The starting design is a nanobody modelled against small ribosomal subunit protein uS15, with its three CDR loops resting on a mostly helical surface.

Target sequence: MSITPERKQEMIKDYATKEGDTGSPEVQVAILTERITNLTEHFKIHKKDNHSRRGLLMMVSQRRRLLDYLKGKNVKRYEDLIGRLGIRK

Starting nanobody: QLQLVETGGGLVKPGGSLRLSCVVSGFKVRKYAMAWVRQAPGKELEWVSSINAYFGLIYYEDSVKGRFTISTDNAKNTLYLQMSSLKPEDTAVYYCARGALGSIDGDYWGQGTQVTVSS

Predicted structure:
Amino acid sequence: MSITPERKQEMIKDYATKEGDTGSPEVQVAILTERITNLTEHFKIHKKDNHSRRGLLMMVSQRRRLLDYLKGKNVKRYEDLIGRLGIRK
Amino acid sequence: QLQLVETGGGLVKPGGSLRLSCVVSGFKVRKYAMAWVRQAPGKELEWVSSINAYFGLIYYEDSVKGRFTISTDNAKNTLYLQMSSLKPEDTAVYYCARGALGSIDGDYWGQGTQVTVSS
């Protein structure tokens, strides 16, 4: 389940914290969220794919670590991001 | 300035239908998790449905699945809740909220619109 180049550029633009930002926690979390969503749909169809299951768990953990990092670094940026995602404070 | 305004509530008989609208200004509904939350008389807030259009995510509370449909119209910056097969237990004030996906943890709320399902 890959992200198209067009979708990836859209997410980078929409989540960038400043011009040229391609790697902030916001951008990384958005890309991870898209991948998690796509892999979750894949897993509904291919339930016995243990490699994809491990990949899903790793991405969910990575996203939480980025969110926790951002929460400690800049509370306002964290609060806006969780509002976009709908994640608990 | 952020504003969420619910409309479309009213009195309807059991089995009837209503469509609630939440017109939003100050942010784009496409970019944020959005929710419908209700409060029946004398009860606590109960999450009803959520959508995150940016990621294609839609969720419903179990008692409304198959009867309610959440959607957005990005051009009108509006969140909808289409309600059908309404029951007396659906009687509540319905709120539009931002920032909640499967919860009542919204950061901005509308004023609510009353839905009354009665014979």

In the binder's CDR1, Tyr32 and Ala33 meet the helix carrying target Asp80, Gly83 and Arg84. In CDR2, Tyr54 lies against target Met11 and Tyr15, and Phe55 against target Thr33 and Leu85. In CDR3, Asp105 forms a salt bridge with target Arg88.

All structures and binding effects here are predicted rather than measured. Numbering is sequential along each chain, not by an antibody scheme. Each mutation is made in the running best, initially the starting nanobody.

Q: Would Gly99 to Gln be worth keeping?

A: No, predicted binding falls sharply. This CDR3 glycine grazes target Ile82, Gly83 and Gly86, and the mutant cannot be placed reliably. There is probably too little room for glutamine.

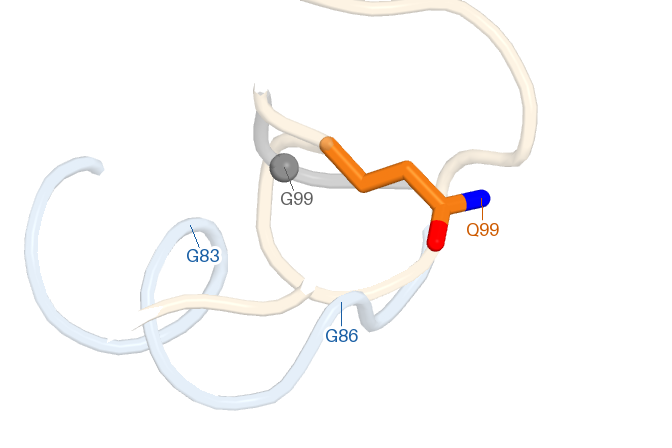
Gly99 to Gln, overlaid on the earlier pose, with the old residue gray, the new orange, and target Gly83 and Gly86 blue. These views use one predicted model apiece and draw its polar contacts as dashes; some don't hold up in repeat predictions, and the text doesn't count them.

Q: Is Ala33 to Asn an upgrade or a downgrade?

A: A large predicted downgrade. Ala33 hydrogen-bonds backbone to backbone with target Gly83 and Arg84, while the mutant has no dependable pose. A bigger side chain may prevent that close approach.

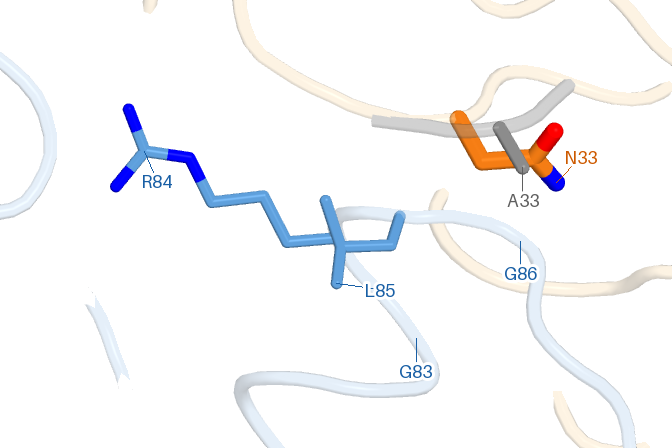
Ala33 to Asn, with target Gly83, Arg84, Leu85 and Gly86.

Q: Compared with the running best, does Tyr32 to Arg improve binding?

A: No, modelled binding declines steeply. Tyrosine hydrogen-bonds to target Asp80 and rests against it, Gly83 and Arg84. Arginine could in principle pair with the aspartate, but no convincing complex emerges, suggesting that charge cannot replace the ring.

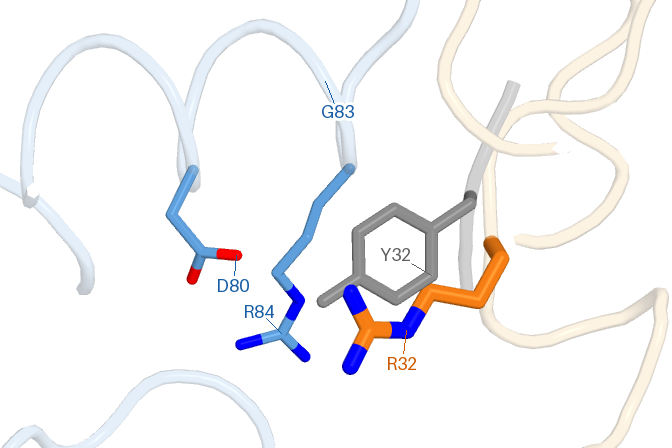
Tyr32 to Arg, with target Asp80, Gly83 and Arg84.

Q: Is Leu101 to Gln worth adopting?

A: No, predicted binding declines. Both CDR3 side chains lie against target Gly86, so the contacts alone do not explain it. Nonpolar leucine may simply be easier to bury there.

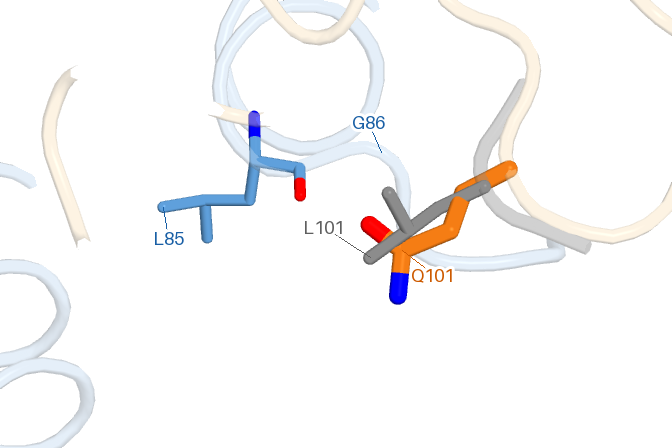
Leu101 to Gln, with target Leu85 and Gly86.

Q: Is Leu57 to Asn a step up or down?

A: Neither; the prediction is a sideways move. In CDR2, a light touch on target Thr37 becomes a hydrogen bond, which may only repay the cost of shedding water. Leucine stays.

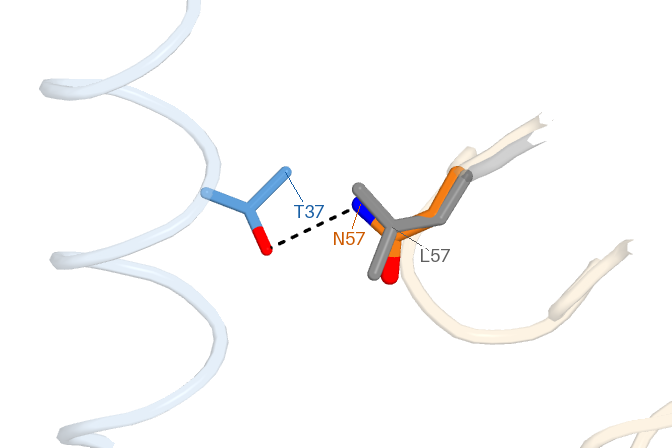
Leu57 to Asn, with target Thr37.

Q: Does the Tyr32 to Gln mutant outdo the running best?

A: No, computed binding is far poorer. Glutamine can hydrogen-bond, but lacks the flat face that tyrosine lays on the target helix, which may be why its placement is uncertain.

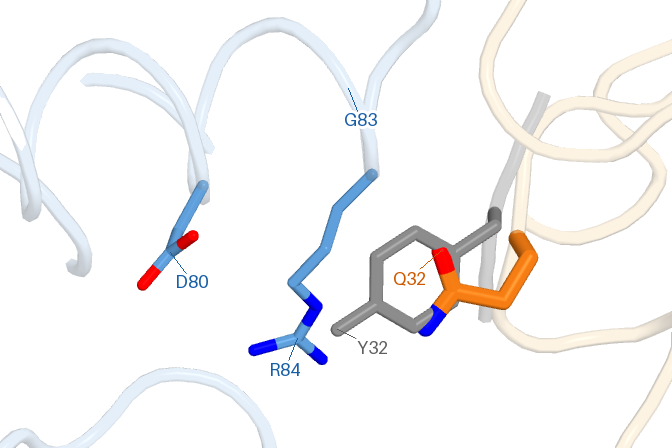
Tyr32 to Gln, with target Asp80, Gly83 and Arg84.

Q: Would Phe55 to Ser be worth keeping?

A: No, predicted binding drops heavily. Phenylalanine covers target Thr33, Glu34 and Leu85, bridging separate helices. The mutant finds no reliable fit, plausibly because small, polar serine leaves that patch uncovered.

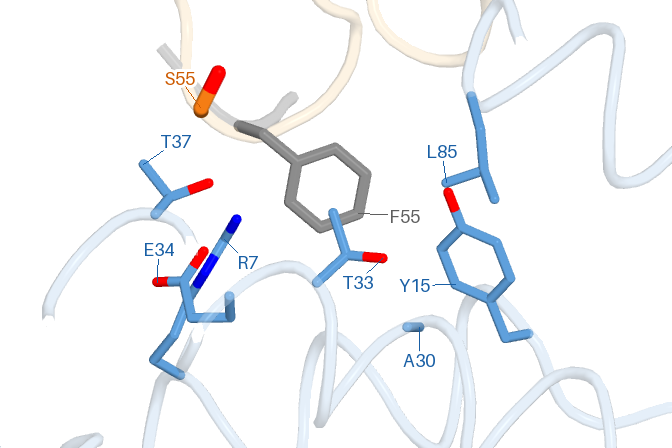
Phe55 to Ser, overlaid on the earlier pose, with target residues including Thr33, Glu34 and Leu85.

Q: Is Arg30 to Asn an upgrade or a downgrade?

A: Neither; modelled binding holds level. This CDR1 arginine forms salt bridges with target Glu10 and Asp14 but sits near the target's positive Arg7, whereas asparagine makes no lasting contact. The lost attraction and repulsion may roughly cancel. Arginine stays.

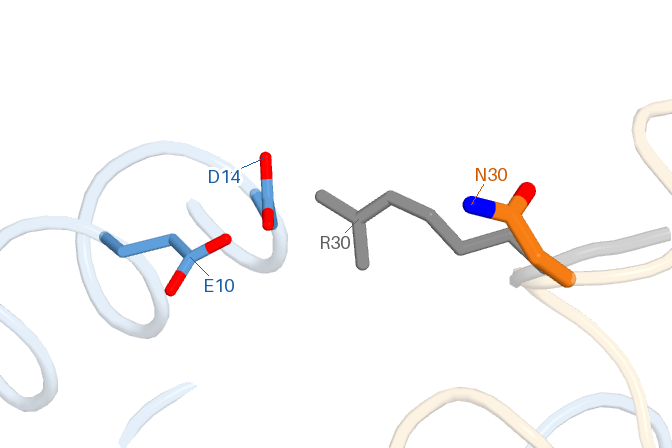
Arg30 to Asn, with target Glu10 and Asp14.

Q: Does Asp107 to Glu improve on the running best?

A: Yes, predicted binding improves, and the mutation is carried forward. In CDR3, aspartate skims target Gly83, and the longer glutamate also brushes target Glu79. Such faint contacts, including one between like charges, do not explain the gain.

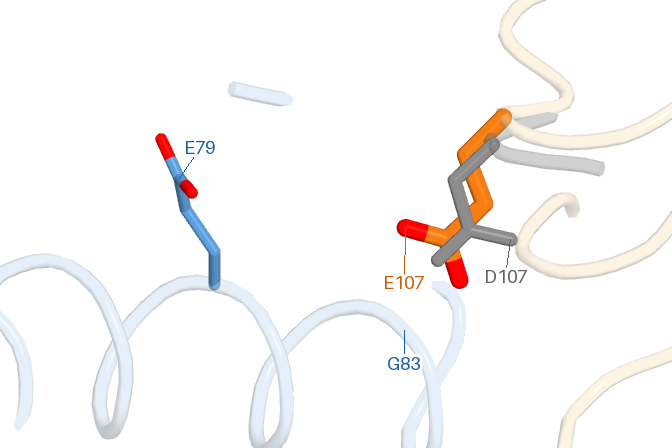
Asp107 to Glu, with target Glu79 and Gly83.

Q: Is Gly102 to Arg worth adopting?

A: Yes, computed binding improves, and Arg102 joins Glu107 in the running best. Neither glycine nor arginine touches the target consistently. The effect may be indirect, perhaps a stiffening of CDR3.

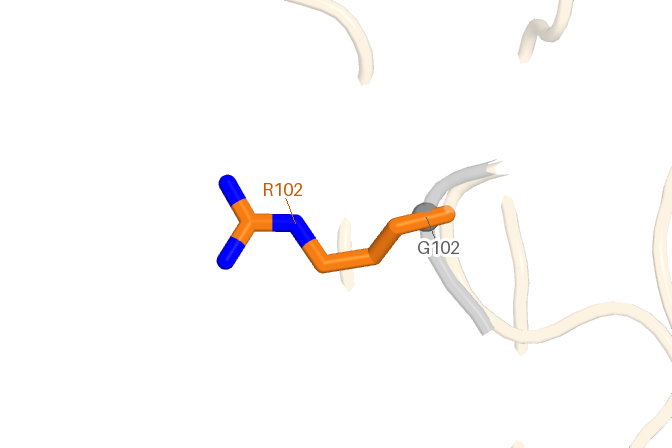
Gly102 to Arg, with no target residue close enough to draw.

Q: Is Phe55 to Asn a step up or down?

A: A large predicted step down. In the running best, the ring contacts target Ala30, Thr33, Glu34 and Leu85; with asparagine, the complex becomes uncertain. As with serine, lost nonpolar bulk is the likely cause.

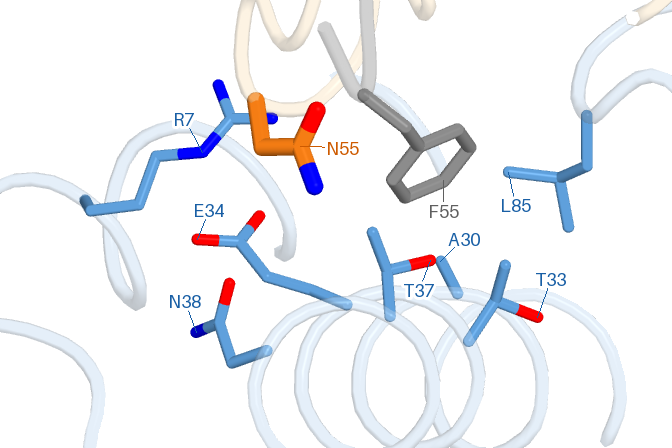
Phe55 to Asn, with target residues including Ala30, Thr33, Glu34 and Leu85.

Q: Compared with the running best, does Asn52 to Phe improve binding?

A: No, modelled binding is far worse. This CDR2 asparagine hydrogen-bonds to the backbone of target Arg84, whereas phenylalanine only leans on target Arg84 and Leu85. Binder Glu107 settles against target Gly83, but binder Tyr32 loses its hold on target Asp80 and Gly83, suggesting that the added bulk dislodges CDR1.

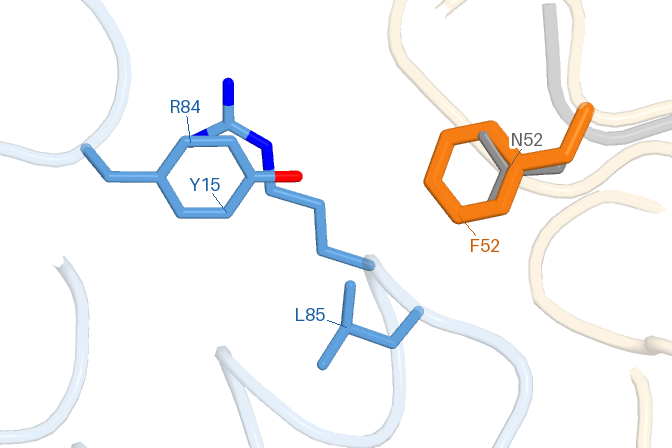
Asn52 to Phe, with target Tyr15, Arg84 and Leu85.

Q: Would Tyr32 to Asp be worth keeping?

A: No, predicted binding declines greatly. Aspartate gains a salt bridge with target Arg84 but gives up target Asp80 and Gly83, and binder Ala33 loses its backbone bond to that glycine. A new hydrogen bond from binder Asn52 to the target's Leu85 backbone does not appear to compensate.

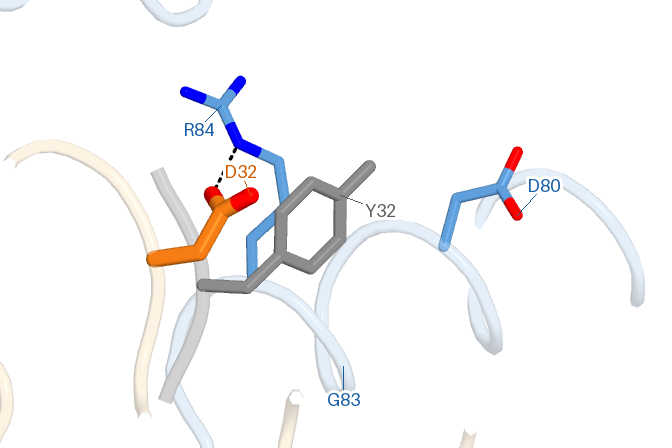
Tyr32 to Asp, with target Asp80, Gly83 and Arg84.

Q: Is Tyr54 to Phe an upgrade or a downgrade?

A: Neither; computed binding barely moves, so tyrosine stays. The hydrogen bond to target Asp14 goes, but the backbone bond to target Arg7 remains. The ring still lies against target Arg7, Met11, Asp14 and Tyr15, now adding Glu10, and binder Lys31 gains a backbone hydrogen bond to target Arg84. The hydroxyl seems dispensable.

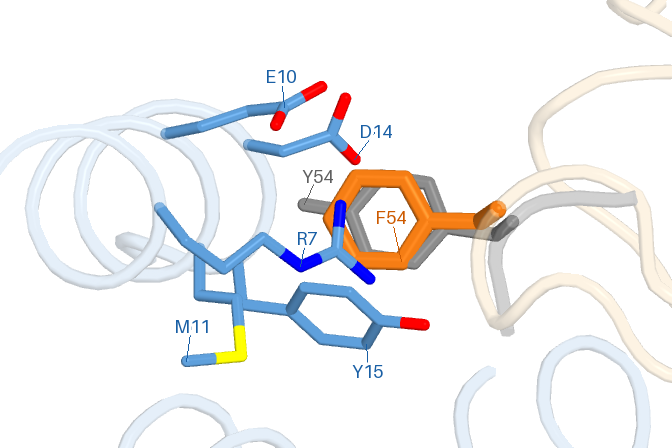
Tyr54 to Phe, with target Arg7, Glu10, Met11, Asp14 and Tyr15.

Q: Does the Ala100 to Asn mutant outdo the running best?

A: No, predicted binding declines. This CDR3 alanine grazes target Gly86, while asparagine finds no steady partner. Binder Asn52 gains a hydrogen bond to the target's Leu85 backbone, so the contacts leave the decline largely unexplained.

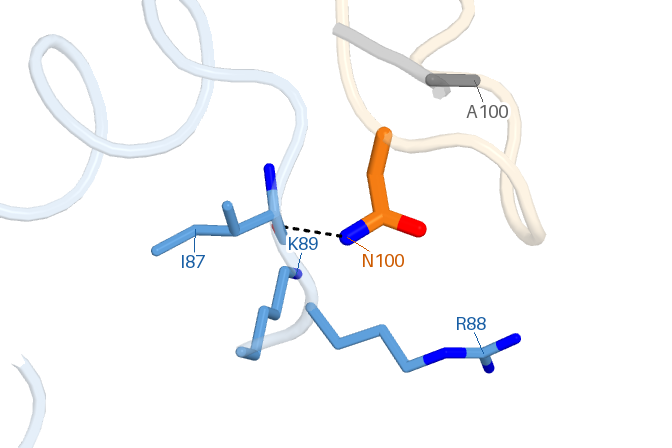
Ala100 to Asn, with target Ile87, Arg88 and Lys89.

Q: Is Glu107 to Asp, a return to the starting residue, worth adopting?

A: Not especially; modelled binding hardly changes, and glutamate stays. Only the faint contact with target Glu79 disappears. With binder Arg102 now present, glutamate's earlier advantage looks either context-dependent or uncertain.

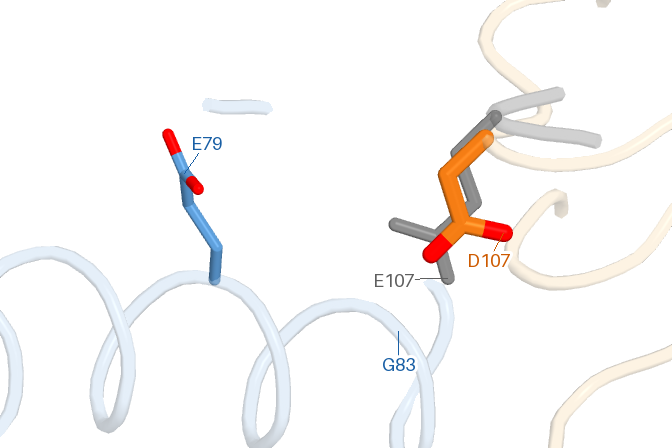
Glu107 to Asp, with target Glu79 and Gly83.

Q: With Arg102 and Glu107 in the binder, is Tyr32 to Gln a step up or down?

A: A large predicted step down. Glutamine keeps contact with target Arg84 but not Asp80 or Gly83. As with aspartate, binder Ala33 loses its backbone bond to target Gly83, while binder Asn52 gains a bond to the target's Leu85 backbone. Tyrosine probably helps seat the neighbouring backbone.

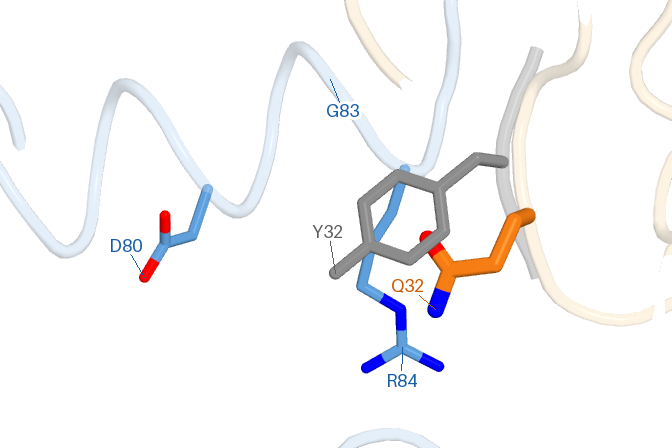
Tyr32 to Gln, with target Asp80, Gly83 and Arg84.

Q: Does Lys31 to Leu improve on the running best?

A: Yes, predicted binding improves, and leucine is kept. In CDR1, lysine sits near the similarly charged target Arg84, whereas leucine rests against target Asp14. Binder Tyr54 gains a hydrogen bond to the backbone of target Glu10, while binder Arg30 loses its salt bridge with that residue. Reduced repulsion and added packing may both contribute.

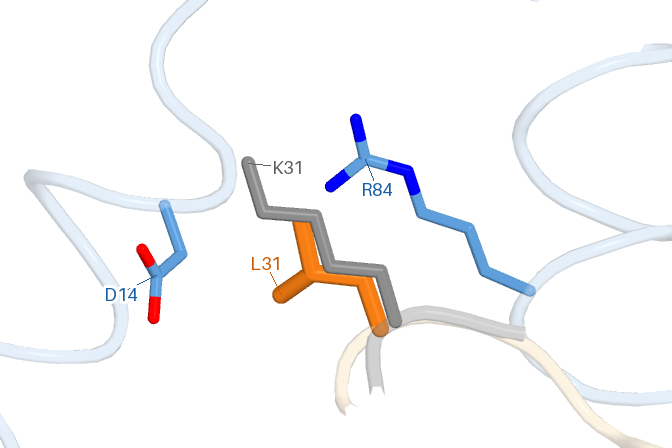
Lys31 to Leu, with target Asp14 and Arg84.

The overall best design carries Lys31 to Leu, Gly102 to Arg and Asp107 to Glu. Its predicted binding is far better than that of the start, and its interface is modelled with confidence.

Final nanobody: QLQLVETGGGLVKPGGSLRLSCVVSGFKVRLYAMAWVRQAPGKELEWVSSINAYFGLIYYEDSVKGRFTISTDNAKNTLYLQMSSLKPEDTAVYYCARGALRSIDGEYWGQGTQVTVSS

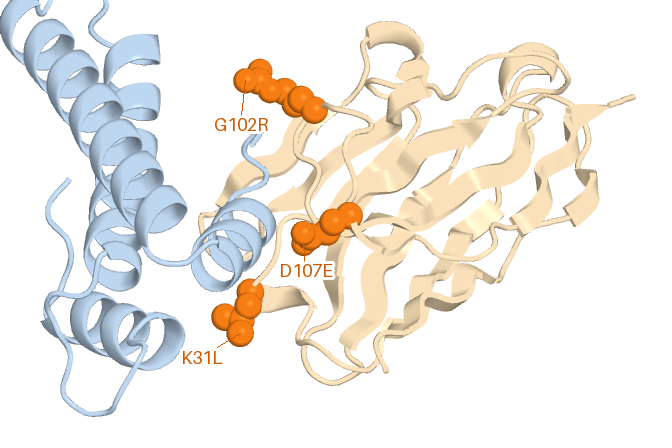
The whole final complex, with the target pale blue, the binder pale orange and the side chains that differ from the start as orange spheres.

For this target, the predictions favor aromatic side chains surrounding a close backbone fit. On the binder, that means tyrosine at 32 against target Asp80, Gly83 and Arg84, phenylalanine at 55 between the helices, and either ring at 54. They also favor small residues at binder positions 33, 99 and 100, asparagine at 52 to bond with the target's backbone, and leucine at 101 over target Gly86. Binder Asp105 retains its salt bridge with target Arg88, though its value is untested.

The predicted gains lie around this core: leucine instead of a positive charge at 31, arginine at 102 and, less certainly, glutamate at 107. Positions 30 and 57 tolerate asparagine. The predictions argue against trading the rings at 32 and 55 for nonaromatic polar side chains, adding bulk where the backbones meet, or assuming that a new hydrogen bond or salt bridge is a gain in itself.